# A Nanobody Against an Acyl Carrier Protein

The target is an acyl carrier protein from Pseudomonadota.

Target sequence: MSDTPIRDTVLRALGEAVPDADVGHLDPDRRLRDQLDYFDSIDFLNFVEGLHKAFNLDIPERDYPQLATLAGCIDYLQTRLAAR

Starting nanobody and first reference, numbered sequentially from its first residue: QVQLQESGGGLEQAGDSLRLSCAASGLTLDVLGSGWFRQAPGKEREFVAYIKWRRDRKYYTNSVKGRFTISRDNAKNTVYLQMNSLKPEDTAVYYCAREVKFRVGGGIDQIFYWGQGTQVTVSS

No laboratory measurements were used: the structures and the binding effects are both computational predictions.

## Round 1

Problem: Two substitutions enter CDR3 of the binder together, Glu99Gln and Gln110Arg. How does the pair compare with the reference, the best design so far?

Solution: The pair is predicted to diminish binding, so the reference stays as it was. In the reference, Glu99 hydrogen-bonds to the side chain and backbone of the target's Ser41, although its negative charge sits close to target Asp40. Gln110 hydrogen-bonds to the backbone of target Phe39. The variant's modelled placement is too uncertain to show which contacts survive. Disturbing these hydrogen bonds may be the cause, but the two effects cannot be separated.

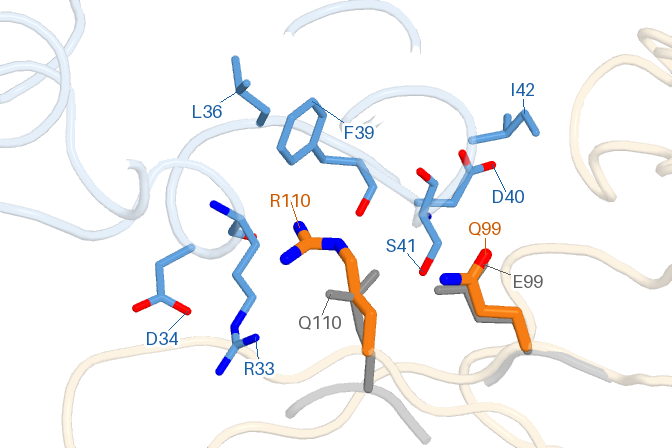
Close-up of Gln110Arg and Glu99Gln laid onto the earlier design's pose, with old side chains gray, new ones orange, and target residues including Phe39, Asp40 and Ser41 blue. The close-ups each come from a single predicted structure, whose polar contacts are dashed; some don't hold up in repeat predictions, and the text doesn't count them.

## Round 2

Problem: In CDR2 of the binder, Lys52Ile replaces a charged side chain with a hydrophobic one. What follows?

Solution: This substitution is predicted to be deleterious and is not kept. Lys52 forms salt bridges with two acidic target residues, Asp40 and Asp43. The model does not place the variant reliably, but isoleucine has no charge with which to replace those salt bridges, and that is the likely reason for the loss.

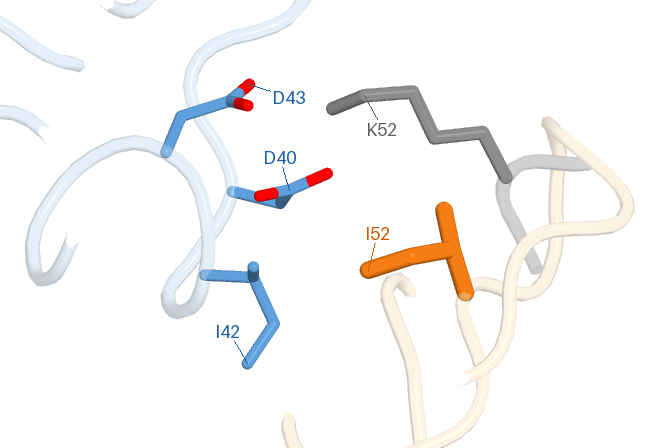
Close-up of Lys52Ile beside target residues Asp40, Ile42 and Asp43.

## Round 3

Problem: Tyr50Phe, also in CDR2, removes a single hydroxyl group from the binder. Does that matter?

Solution: It is computed to be unfavorable, and the reference keeps Tyr50. That tyrosine lies against target Asp40 and Ile42 and hydrogen-bonds to Asp40. Phenylalanine keeps the aromatic ring but cannot make the side-chain hydrogen bond, which probably accounts for the result. The variant's own contacts cannot be read with confidence.

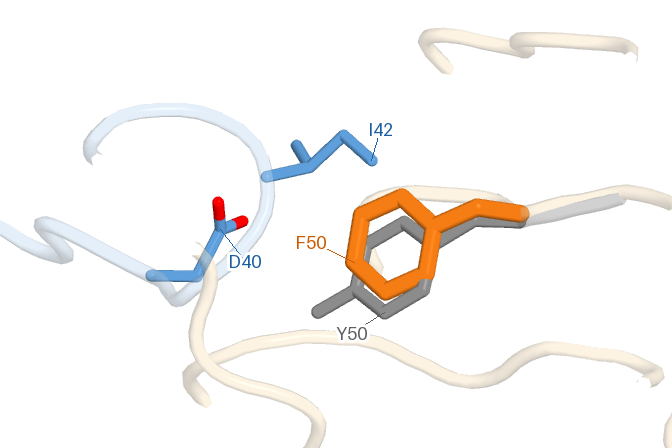
Close-up of Tyr50Phe laid onto the earlier design's pose, with target residues Asp40 and Ile42.

## Round 4

Problem: Leu32Lys in CDR1 and Arg55His in CDR2 are made together. How does the double variant fare?

Solution: The combination is predicted to be damaging, and neither substitution is carried forward. Leu32 rests against target Tyr38 and Asp40, while Arg55 forms a salt bridge with target Asp20. No dependable arrangement is modelled for the variant. A charged lysine may suit the contact with Tyr38 poorly, and histidine may hold Asp20 less firmly than arginine does, but this round cannot say which change matters more.

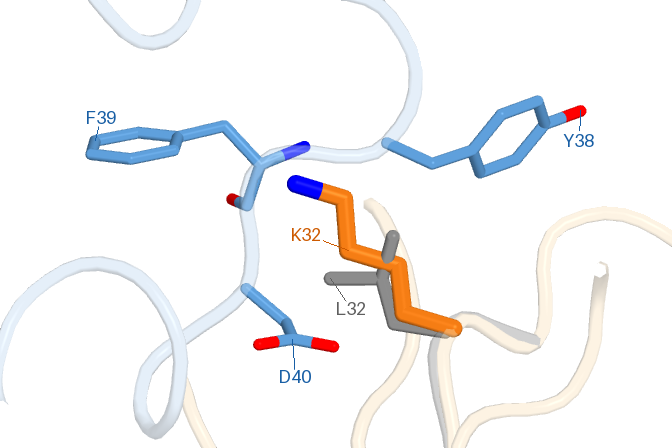
Close-up of Leu32Lys laid onto the earlier design's pose, with target residues Tyr38, Phe39 and Asp40.

## Round 5

Problem: Two CDR3 positions of the binder change at once, Lys101Gln and Gly107Leu. What is the joint effect?

Solution: Together they are predicted to boost binding, and both enter the new reference. The contacts do not explain why. Lys101 lies against target Tyr38, whereas Gln101 makes only a light contact there. Position 107 grazes target Arg31 and Asp34 both before and after the change. Neither substitution can be given the credit alone.

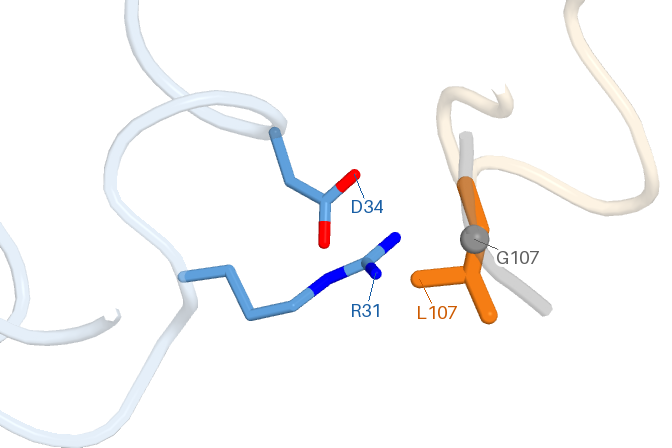
Close-up of Gly107Leu near target residues Arg31 and Asp34.

## Round 6

Problem: Phe112Trp exchanges one aromatic CDR3 residue for a larger one. Is the bigger ring system an asset?

Solution: The substitution is predicted to be beneficial, and Trp112 joins the reference. Its modelled contacts would not have suggested this: Phe112 sits against target Ser41, Trp112 only brushes it, and Glu99 of the binder no longer lies against target Asp40. The gain therefore remains unexplained, though the position does stay aromatic.

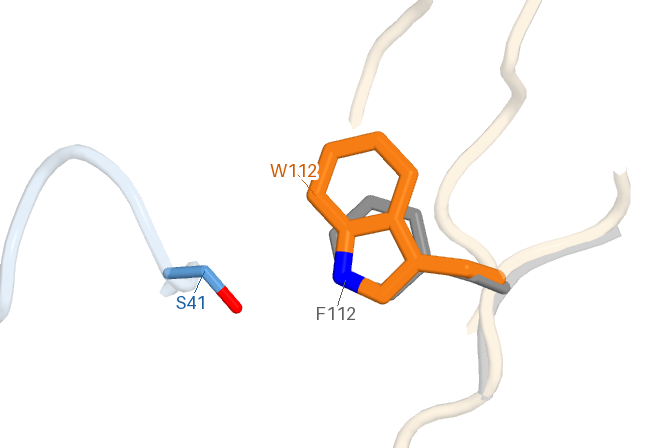
Close-up of Phe112Trp beside target residue Ser41.

## Round 7

Problem: Asp30Arg reverses the charge of a CDR1 residue at the edge of the interface. What does the reversal do?

Solution: Binding is predicted to diminish, and Asp30 stays. This happens even though the new side chain gains contacts. Asp30 merely grazes target Tyr38, while Arg30 lies against it, hydrogen-bonds to it and forms a salt bridge with target Asp37. Elsewhere, the binder's Phe47 now meets target Ile42, and Gln110 hydrogen-bonds to target Arg33. Nothing in these contacts accounts for the loss.

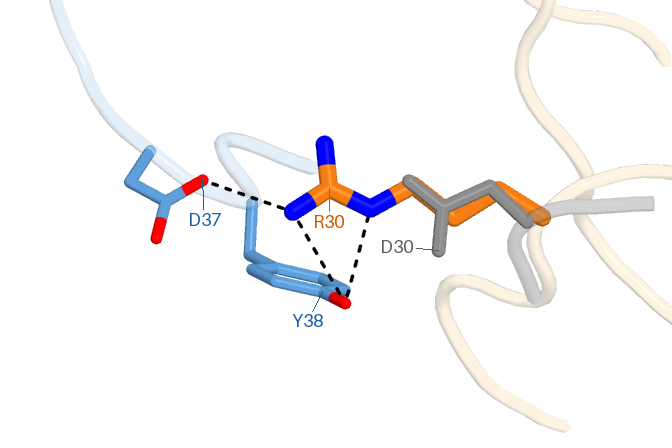
Close-up of Asp30Arg near target residues Asp37 and Tyr38.

## Round 8

Problem: Ile108Leu swaps two hydrophobic side chains of equal size but different shape in CDR3. Is the exchange harmless?

Solution: No; it is predicted to be deleterious, and Ile108 remains in the reference. The backbone at Ile108 hydrogen-bonds to target Arg31, Arg33 and Asp34, and the residue also lies against Arg33. With Leu108 both contacts with Arg33 disappear, although Glu99 regains its contact with target Asp40. The weakened hold on Arg33 may contribute to the result.

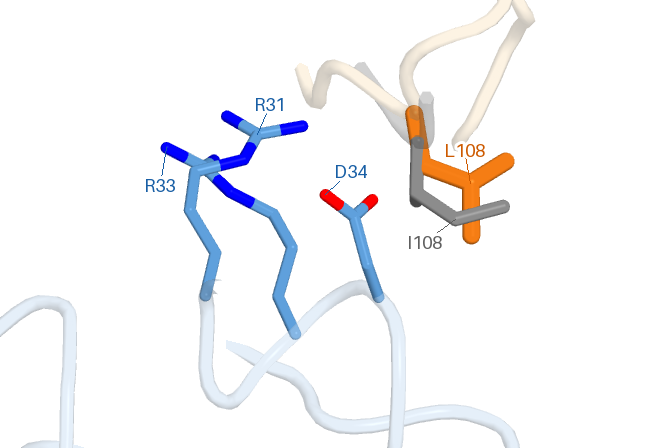
Close-up of Ile108Leu with target residues Arg31, Arg33 and Asp34.

## Round 9

Problem: Leu32Arg puts a long, positively charged side chain at the CDR1 position changed in round 4, this time on its own. What happens?

Solution: The change is predicted to be strongly damaging, so Leu32 is retained. Leu32 lies against target Tyr38 and Asp40; the arginine variant has no reliable modelled placement. Even with acidic Asp40 nearby, a charged group appears to be a poor substitute for a hydrophobic one here.

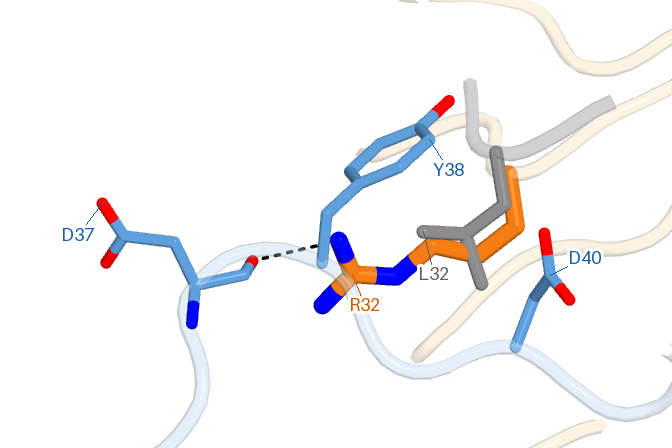
Close-up of Leu32Arg near target residues Asp37, Tyr38 and Asp40.

## Round 10

Problem: Leu32Met keeps the same position hydrophobic. Is that enough?

Solution: Apparently not, since the substitution is computed to be unfavorable and is not adopted. Met32 keeps leucine's contacts with target Tyr38 and Asp40, and the binder's Arg57 even gains one with target Pro19. The contacts leave the result unexplained; the position seems to ask for more than hydrophobic character.

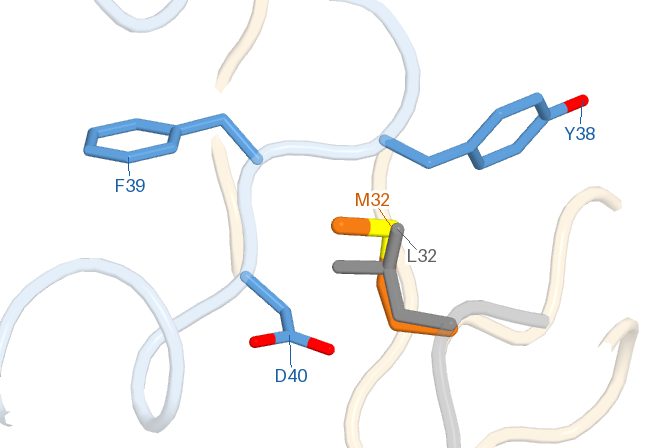
Close-up of Leu32Met with target residues Tyr38, Phe39 and Asp40.

## Round 11

Problem: Asp109Glu lengthens an acidic CDR3 side chain while keeping its charge. Does the extra length count?

Solution: It is predicted to be advantageous, and Glu109 becomes part of the reference. In the preceding reference model Asp109 has no steady contact with the target, whereas Glu109 forms a salt bridge with target Arg31. The longer side chain may simply reach this partner better. Arg57 also comes to rest against target Pro19, and Trp112 against target Ser41.

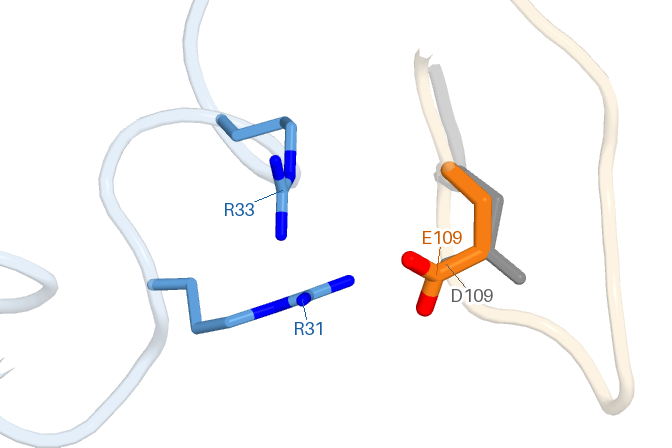
Close-up of Asp109Glu with target residues Arg31 and Arg33.

## Round 12

Problem: Asp30Arg is tried again, now on the updated reference. Does the new background change its effect?

Solution: The substitution is again predicted to be deleterious, and Asp30 stays. Arg30 once more forms a salt bridge with target Asp37 and both touches and hydrogen-bonds to target Tyr38. This time, three CDR3 contacts vanish: Gln101 with Tyr38, Gln110 with the backbone of Phe39, and Trp112 with Ser41. Those losses may outweigh the local gains, though they were not seen in round 7.

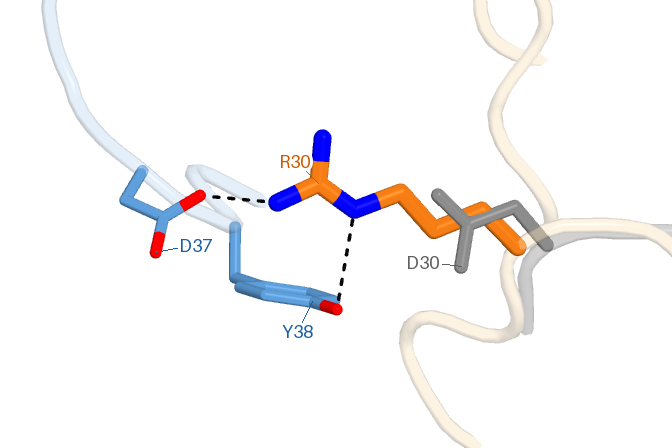
Close-up of Asp30Arg on the updated reference, near target residues Asp37 and Tyr38.

## Round 13

Problem: Arg55Thr in CDR2 and Glu109Met in CDR3 each remove a charge from the binder. What is the combined result?

Solution: The pair is predicted to diminish binding, and the reference keeps both charged residues. Arg55 gives up its salt bridge with target Asp20, leaving Thr55 with only a slight contact, and Met109 has no steady replacement for the salt bridge between Glu109 and target Arg31. Arg57 and Trp112 also lose their contacts with Pro19 and Ser41. Loss of charge pairing is a plausible cause, but the shares are unknown.

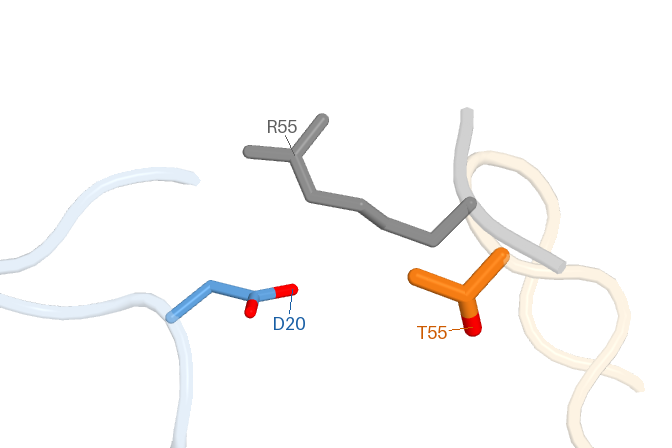
Close-up of Arg55Thr beside target residue Asp20.

## Round 14

Problem: Arg55Asn changes position 55 alone, to a polar but uncharged residue. Can polarity stand in for charge?

Solution: The model suggests not: the substitution is predicted to be damaging, and Arg55 is kept. Asn55 makes no steady contact with the target, so the salt bridge with Asp20 is gone, probably a main reason for the loss. Contacts from Arg57 to Pro19 and from Gln101 to Tyr38 disappear as well.

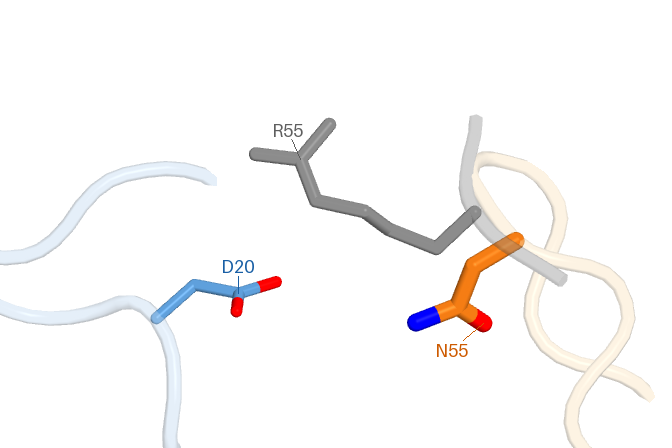
Close-up of Arg55Asn beside target residue Asp20.

## Round 15

Problem: Gly33Ile adds a bulky hydrophobic side chain to CDR1. Does the added surface help?

Solution: It is predicted to be neutral, and the reference keeps Gly33. Ile33 gains contacts with target Asp40 and Ile42, but Tyr50 loses both its hydrogen bond to Asp40 and its contact with that residue, and Arg57 leaves Pro19. Gains and losses may roughly cancel.

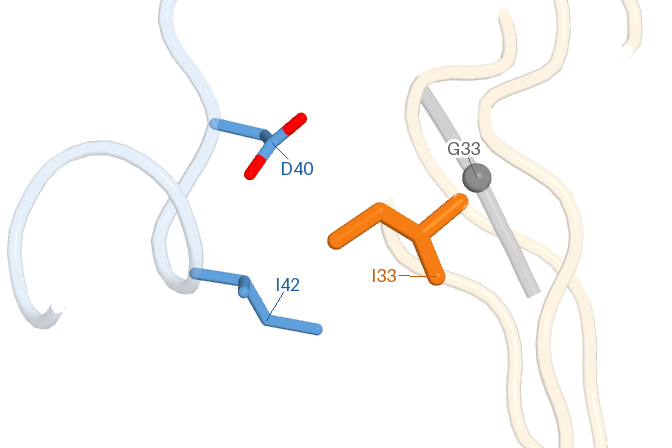
Close-up of Gly33Ile with target residues Asp40 and Ile42.

## Round 16

Problem: Asp30Ala trims the CDR1 aspartate to a small, uncharged residue. Is the acid dispensable?

Solution: Removing it is computed to be unfavorable, so Asp30 stays. Its slight contact with target Tyr38 is lost, as are those of Arg57 with Pro19 and Trp112 with Ser41. The direct loss is small, so why Asp30 matters remains unclear.

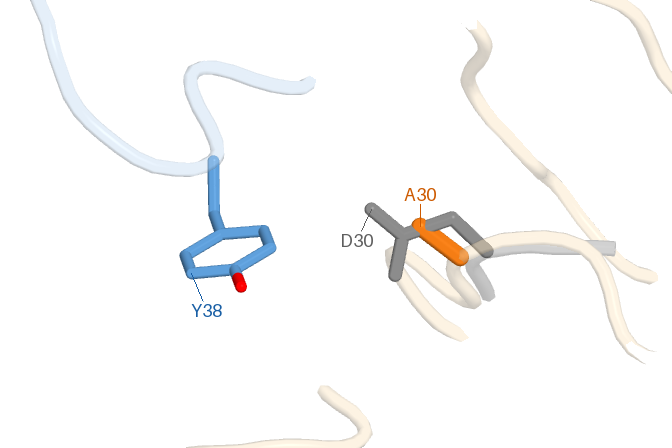
Close-up of Asp30Ala near target residue Tyr38.

## Round 17

Problem: Asp30Arg and Ile108Leu, each seen before, are now combined. Do they compensate for one another?

Solution: They do not; the pair is predicted to be deleterious, and neither is adopted. Arg30 again forms a salt bridge with target Asp37 and touches Tyr38. Leu108 keeps all of isoleucine's contacts, including those with Arg33, so their loss in round 8 is not a consistent effect of leucine. Gln110 gains a hydrogen bond to Arg33 but loses the one to Phe39's backbone, while Gln101 and Trp112 lose their contacts with Tyr38 and Ser41. Those losses may contribute.

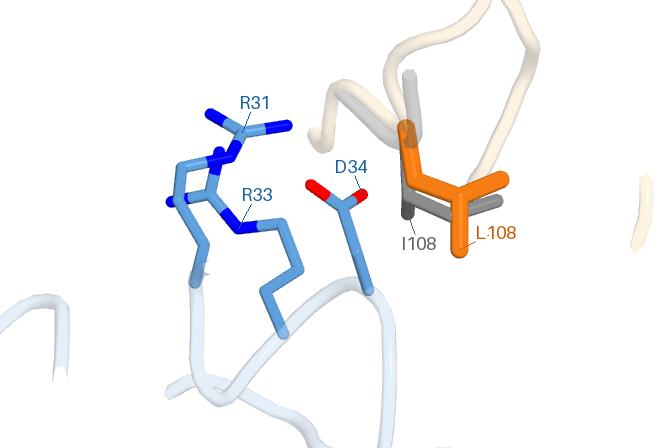
Close-up of Ile108Leu in the double variant, with target residues Arg31, Arg33 and Asp34.

## The final design

The overall best is the design from round 11, carrying Lys101Gln, Gly107Leu, Phe112Trp and Asp109Glu. It is predicted to bind far better than the starting nanobody, with moderate confidence in its modelled interface.

Final sequence: QVQLQESGGGLEQAGDSLRLSCAASGLTLDVLGSGWFRQAPGKEREFVAYIKWRRDRKYYTNSVKGRFTISRDNAKNTVYLQMNSLKPEDTAVYYCAREVQFRVGGLIEQIWYWGQGTQVTVSS

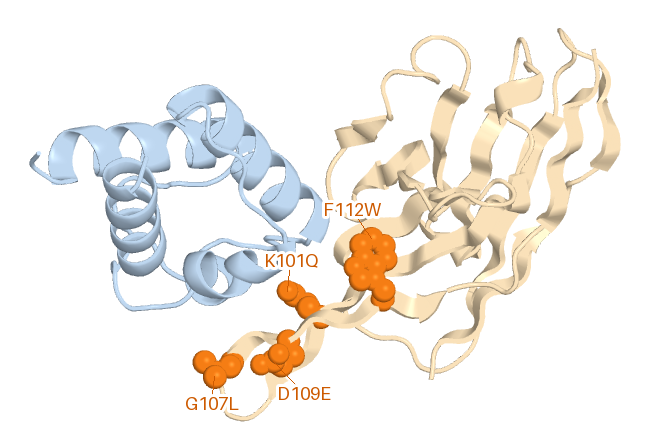
The whole final complex, with the target pale blue, the binder pale orange, and the side chains that differ from the start shown as orange spheres.

## What this target wants from a binder

The predictions favor matching the target's charges. Lys52 faces Asp40 and Asp43, and Arg55 faces Asp20; both should stay positive, since uncharged replacements fare worse. Near Arg31, position 109 favors an acid, with glutamate preferred to aspartate.

Around Tyr38, Asp40 and Ile42, the predictions favor Leu32 and Tyr50. Avoid charge at position 32, and do not assume that another hydrophobic residue will serve. At position 50, keep the hydroxyl as well as the ring, although the neutral Gly33Ile result shows that Tyr50's bond to Asp40 can be lost without a net penalty when other contacts form.

In CDR3, Ile108 is favored over leucine and Trp112 over phenylalanine, for reasons the contacts do not settle. Glu99 and Gln110 are best left together, as they were only tested as a pair; Gln101 and Leu107 likewise earned their place jointly. Keep Asp30 too: arginine and alanine both fare worse there, and arginine does so despite its added contacts. New contacts alone are not a dependable sign of a better design.